# Binding the tryptophan and arginines of RimM

A tryptophan near the N terminus is the most distinctive residue of this site on RimM, a 16S rRNA processing protein from Eggerthellaceae. Around it lie a valine, adjacent prolines and several arginines.

Target sequence: MRTWTNVAVLAKARSRAGGFVAKSAAGLPFLLAEGMEVAFVPPRLDAPRRARVERVWNERERSAQVSFEGIDDPSVAADLVGCQCLVRTADLDLDRLRDDPVSWSGWEVVDVVYGPLGRVSDVIENPGQTLVEVDAPGRDRPLLIPAVDAFIRAVDVEAGRIEVSVPEGLLHL

The starting design was a 75-residue minibinder: MSYNFKEIELKDGSTLLVDPSEGPDLLYVYDQKNPNGKPEFVAVLFVEDNEVGFWGNAPSEDIEEKLKEFYKKLQ

Folding the sequences together gives this model.
């Protein structure tokens, strides 16, 4: 299991309302929660390298507003804009990460026969069917893999890796 | 805060500065190419099954090897 997981980026500092607009990393659902310890990457020399999430509000599926304990100075907040937020993996809801394909963005996709296929670039949710979009170097178009038991053989949350078994015809679409 | 960087010499003569202040499982790494200049952030090291994980810039092979050796000493 990875000790640290990238879950968000600080997109804007909110000078009047305090805190930040944070967006989920790589298509993940918004995972920051009150009390989580966050490491900021890259670290800024004039700002804290770590902080505890103080509040989360206006939460959407892939974004929210967040504040951090001890981060009140607007100049410090401005320095943190653009930083990724890494959290301890043990603080995450692993069942949600395993069971919800929206959580798989950026994960490696490996087919049991054809080997590495690429990385998840997006998840397309349609009525009755969720599609995992896989982007690989050397392909003109992304692969679209239905998120169904017939194709999804294993989800390794710790490795950030999805094992699939897809029909050959899907590779040529 | 006290500056207690660990120093690692690279093959090209530059120095890596490893900041252990956040404990052994999250280390910030800077490259000090100019002794009088500002260190440049190059990586975060984190524990993953006794292997060094990297976040940030892709380090050179020399940097990666040296950081893995350093990490083993912290165990």
């Amino acid at each position: 299991m990875r000790t640290w997981t990238n879950v968000a980026v600080l997109a804007k500092a909110r000078s009047r309302a305090g805190g930040f607009v944070a967006k989920s990393a790589a298509g993940l659902p918004f995972l920051l929660a009150e009390g989580m310890e966050v490491a900021f990457v890259p670290p800024r020399l004039d700002a804290p390298r770590r902080a505890r999430v103080e509040r989360v509000w206006n939460e959407r599926e892939r974004s929210a507003q967040v504040s951090f304990e001890g981060i009140d100075d607007p100049s410090v907040a401005a320095d943190l804009v653009g930083c990724q937020c890494l959290v301890r993996t043990a603080d995450l809801d692993l069942d949600r990460l395993r069971d919800d394909p929206v959580s798989w963005s950026g994960w490696e996709v490996v087919d049991v026969v054809y080997g590495p296929l690429g990385r998840v670039s997006d998840v397309i949710e349609n009525p009755g069917q969720t599609l995992v979009e896989v982007d690989a170097p050397g392909r003109d178009r992304p692969l679209l893999i239905p998120a169904v038991d017939a194709f999804i053989r294993a989800v390794d949350v710790e490795a950030g890796r999805i094992e699939v078994s897809v029909p050959e015809g899907l590779l040529h679409l | 805060m006290s500056y207690n960087f660990k120093e690692i010499e690279l093959k090209d003569g530059s120095t890596l500065l490893v900041d252990p202040s956040e404990g052994p499982d999250l280390l910030y790494v800077y490259d000090q190419k100019n002794p009088n200049g500002k260190p440049e952030f190059v990586a975060v090291l984190f524990v993953e099954d006794n292997e060094v994980g990297f976040w940030g810039n892709a380090p050179s092979e020399d940097i990666e090897e040296k950081l893995k050796e350093f990490y083993k000493k912290l165990q």

All structures and binding effects here are model predictions, and experiments might show otherwise. Each design was built on and compared with the template, the best design up to that point.

At the start, binder L26 and F46 lay against target W4, while binder Y28, F41 and V44 covered the target's V41–P43 stretch. Acidic binder residues paired with the target's arginines.

## The sheet and its flanking loop

D25T, V44L and E48L together were predicted to be deleterious. In the template, D25 made a backbone hydrogen bond with target W4 and a salt bridge with R88, V44 touched target V41, and E48 paired with target R2. The variant could not be placed reliably. Losing both acids may have hurt, but no edit was isolated.

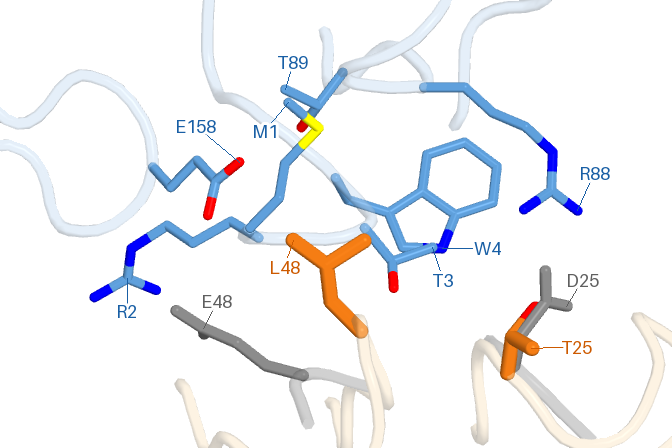
E48L and D25T near target R2, W4 and R88, with the variant laid onto the earlier pose; old side chains are gray, new ones orange and target residues blue. Only one of the repeated predictions is pictured each time, with dashes for its possible hydrogen bonds; the text follows the consensus of the predictions, so the two can differ.

W55F was expected to give a much stronger binder and became the template. The phenylalanine kept the tryptophan's contacts with target N6, V41 and Q84 and also reached L86. Elsewhere, binder Y30 engaged target P43 and R49. The smaller, wholly nonpolar ring probably let the sheet settle more snugly.

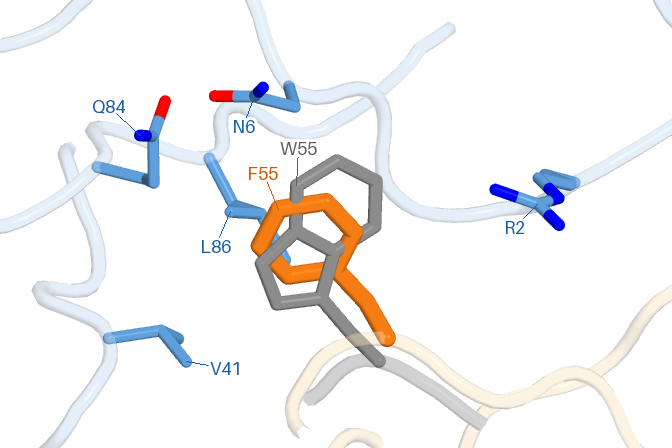
W55F among target N6, V41, Q84 and L86.

Y28W with F41Y ranked worse. W28 added target R50 to the contacts with P43 and R49, while Y41 kept the target prolines but lost V41. Binder D25 also lost its bonds to target W4 and R50. The bulkier rings may have shifted the binder, and new contacts at target L45 did not compensate.

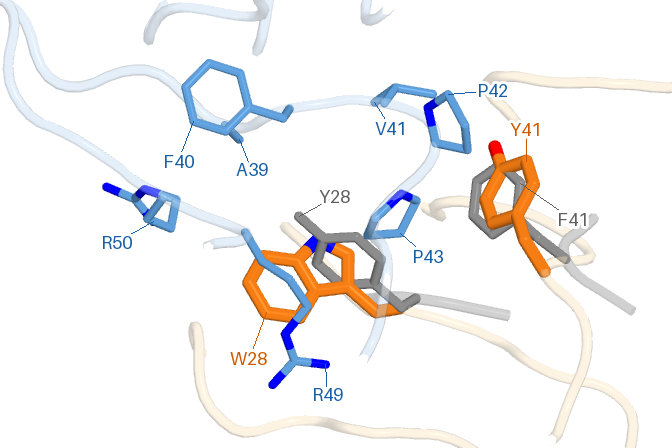
Y28W and F41Y beside target V41, P42, P43, R49 and R50.

E51K was predicted to be strongly deleterious. Binder E51 had no persistent partner, so contacts do not explain why the variant lacked a dependable pose. Swapping a negative charge for a positive one may be costly against an arginine-rich site.

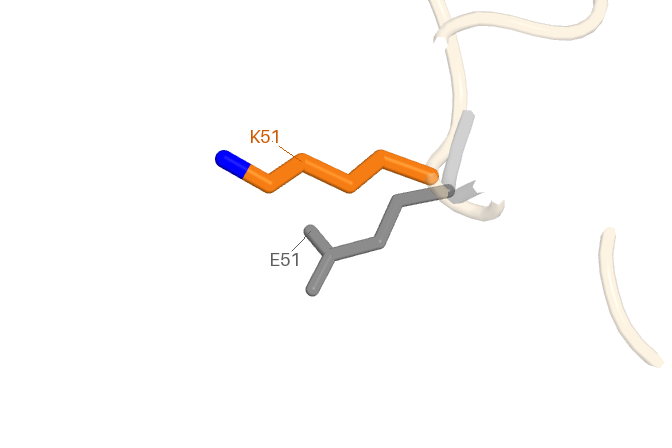
E51K, with no target residue close enough to draw.

## The acidic loop

D25L on its own ranked far worse. The aspartate had bridged target R50 and R88 as well as making the backbone hydrogen bond with W4, and with leucine no convincing complex emerged. Leucine cannot pair with arginine, which suggests that the carboxylate anchored this loop.

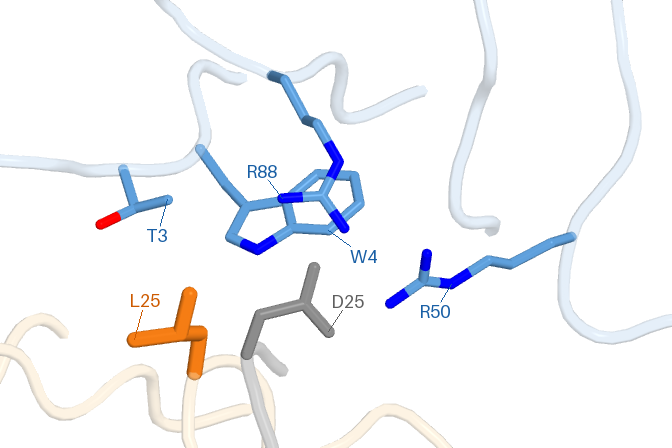
D25L near target W4, R50 and R88.

The design with E22Y and F41V was expected to be a much weaker binder. E22 had rested on target R49 and made a backbone hydrogen bond with R50, while F41 spanned target V41 to P43. The new pose was uncertain, and either the lost charge or the lost ring could have been responsible.

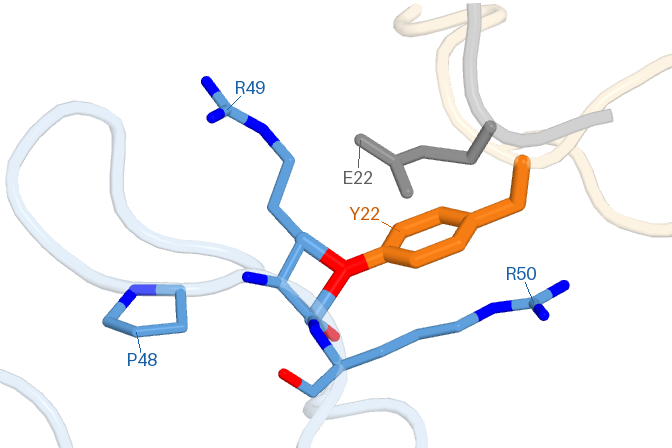
E22Y beside target P48, R49 and R50.

## The strand edge and hydrophobic patch

F55Y ranked far worse. Phenylalanine had fitted among target N6, V41, Q84 and L86, yet an added hydroxyl left no trustworthy pose. Tyrosine and tryptophan are both larger and carry a polar group, so this spot seems to prefer a compact, nonpolar ring.

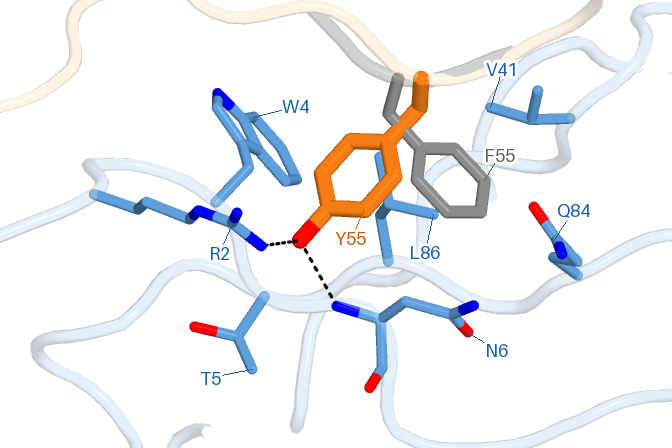
F55Y near target N6, V41, Q84 and L86.

V47E, E48D and V52P were predicted to be beneficial and were carried forward together. E47 kept the valine's backbone pairing with target T3. D48 stayed against target R2, with a hydrogen bond to its backbone where E48 had made a salt bridge. Position 52 had no lasting target contact before or after. The gain cannot be divided among the edits from this comparison.

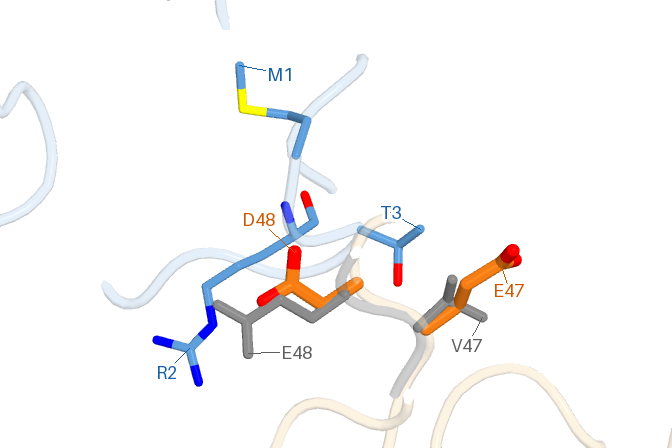
V47E and E48D alongside target M1, R2 and T3.

Y30F, N36D and G37E ranked better, giving the next template. F30 stayed on target P43 but gave up the tyrosine's hydrogen bond to R49, and binder Y28 gained one to the backbone of target F40. Positions 36 and 37 remained clear of the target, though their added negative charge might have helped at a distance.

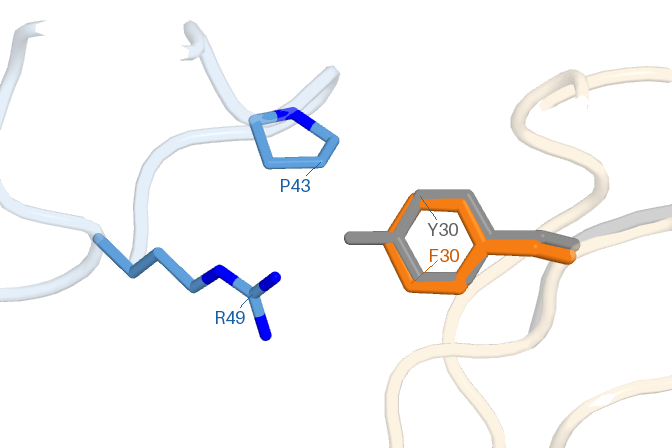
Y30F beside target P43 and R49.

## Around the target's tryptophan

Combining D25N, F46A and D49E was predicted to be strongly deleterious. D25 had paired with target R50 and R88, F46 had covered target R2 and W4, and D49 had bonded to the backbone of target M1. No reliable binding mode remained. Neutralizing the aspartate and removing the ring were both plausible causes.

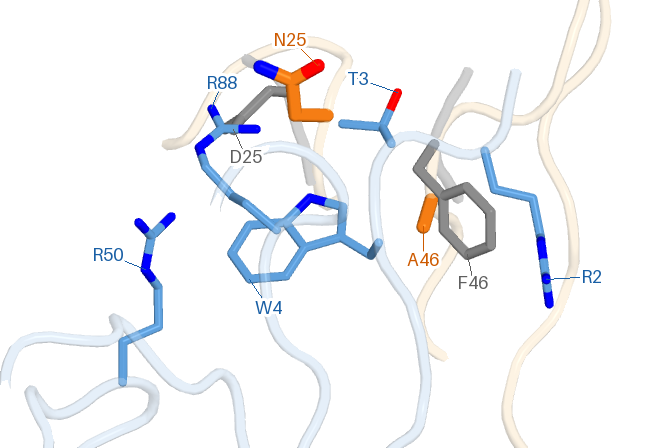
D25N and F46A near target R2, W4, R50 and R88.

L26M, V44I and D49W gave a design expected to bind much more weakly. M26 kept target W4 and added A39, and I44 still touched target V41. W49, however, lost the aspartate's hold on target M1, and binder D25 lost its salt bridge to target R50. Those polar losses may have outweighed the new packing.

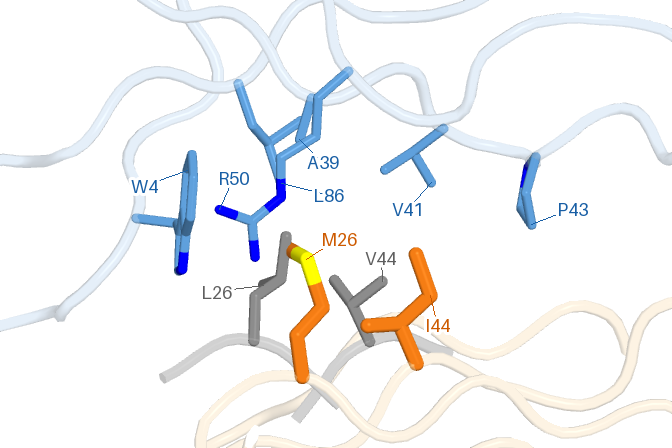
L26M and V44I near target W4, A39 and V41.

## Loops outside the contact surface

P20I with P59L ranked better, and both edits joined the template. Neither position held a steady target contact before or after, and binder D25 even stopped packing against target W4. The contacts leave the gain unexplained, although replacing prolines could have relaxed the binder's loops.

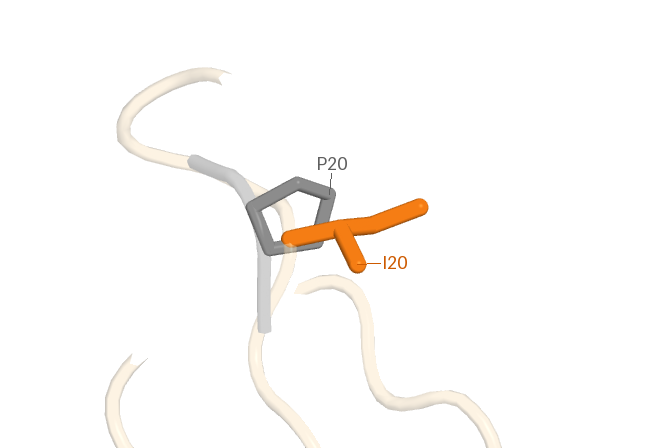
P20I, with no target residue near enough to show.

## The aromatic face and its neighbors

L26V and F46I were predicted to be deleterious. Both new residues still touched target W4, and I46 also kept R2. Binder S21 and E22 even gained polar contacts with target R49. The shorter, β-branched side chains may have covered the indole less well despite keeping the same partners.

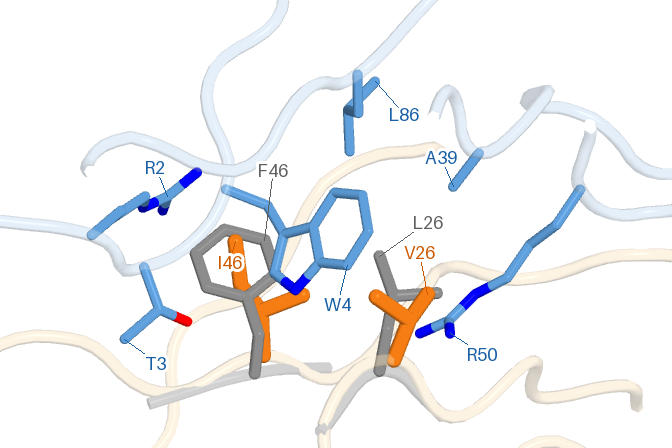
F46I and L26V around target R2 and W4.

Y28L, F30D and F46Y ranked far worse, with no credible pose. Y28 had lain on target P43 and R49 and hydrogen-bonded to the backbone of F40 and R49. F30 had also covered target P43, and F46 target R2 and W4. Stripping the rings from the proline and putting a charge beside it probably hurt, though Y46 may have contributed.

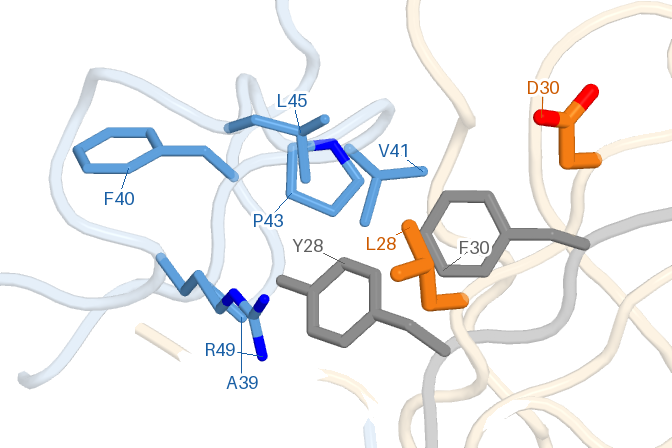
Y28L and F30D near target F40, P43 and R49.

The design carrying V44L, F46M and D49P was expected to be a far weaker binder. L44 only grazed target V41 and L86, while M46 kept the phenylalanine's partners. P49 still touched target M1 but lost the hydrogen bonds, consistent with proline's missing backbone NH. Binder D48 also lost its bond to the backbone of target R2, suggesting that the strand edge had loosened.

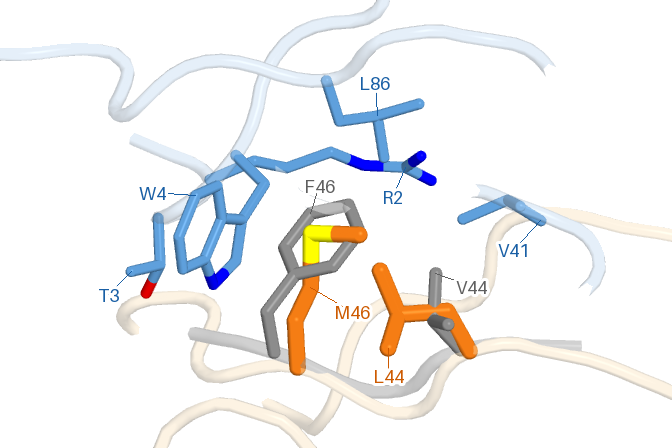
F46M and V44L near target R2, W4, V41 and L86.

## The N-terminal pairing and the binder's helix

The reversion E47V ranked worse. Glutamate had paired through its backbone with target T3, whereas valine made no consistent contact, and binder D48 let go of target R2. Valine had supported that pairing in earlier templates, so the benefit of glutamate may depend on the surrounding sequence.

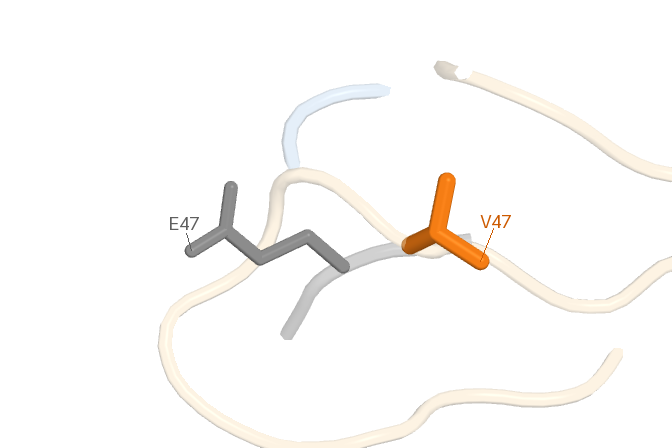
E47V, with the old binder laid onto the new pose and no target residue close enough to draw.

E61P was predicted to be neutral and was not kept. Neither residue at this helix position engaged the target, which fits the lack of an effect.

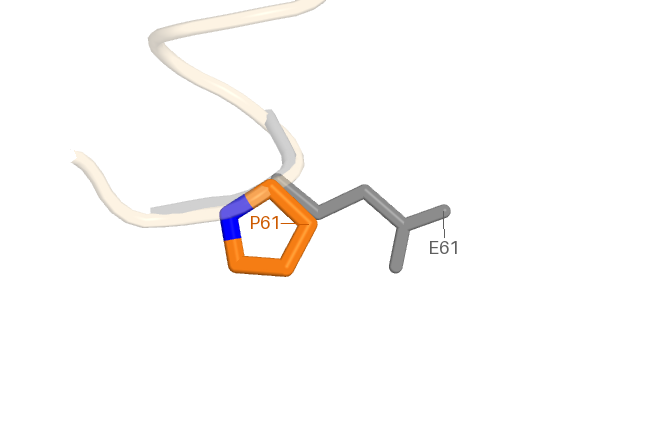
E61P, with no target residue within drawing range.

## What the target wants

The best design carried P20I, Y30F, N36D, G37E, V47E, E48D, V52P, W55F and P59L. It ranked far better than the start and had a confidently predicted interface.

Final sequence: MSYNFKEIELKDGSTLLVDISEGPDLLYVFDQKNPDEKPEFVAVLFEDDNEPGFFGNALSEDIEEKLKEFYKKLQ

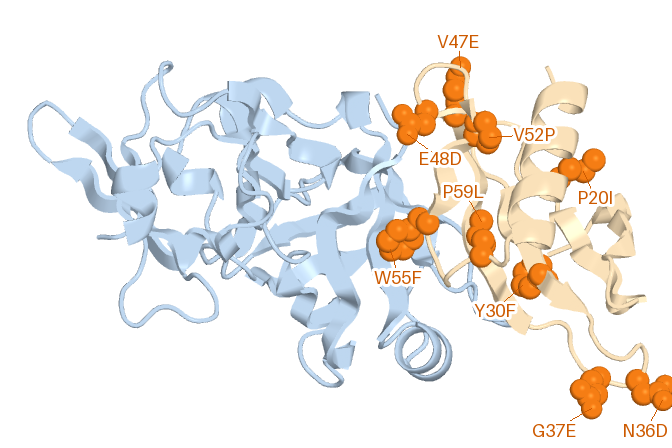
The whole final complex, with the target pale blue, the binder pale orange and side chains that differ from the start as orange spheres.

The predictions favor a nonpolar face bordered by acids. The clearest preferences, from single edits, were for binder F55 against target N6, V41, Q84 and L86, binder D25 between target R50 and R88, and glutamate at binder positions 47 and 51.

Evidence from combined edits favors keeping binder L26 and F46 on target W4, and the rings of binder Y28, F30 and F41, with a small V44, over target V41–P43. Binder residues 47–49 are best kept acidic and able to hydrogen-bond along the target's N terminus, while binder D19 supplies a partner for target R49.

The predictions disfavor a larger or more polar ring at binder position 55, loss of the charge at 25 and lysine at 51. Less certainly, they also argue against trimming the aromatic face or placing tryptophan or proline at binder position 49.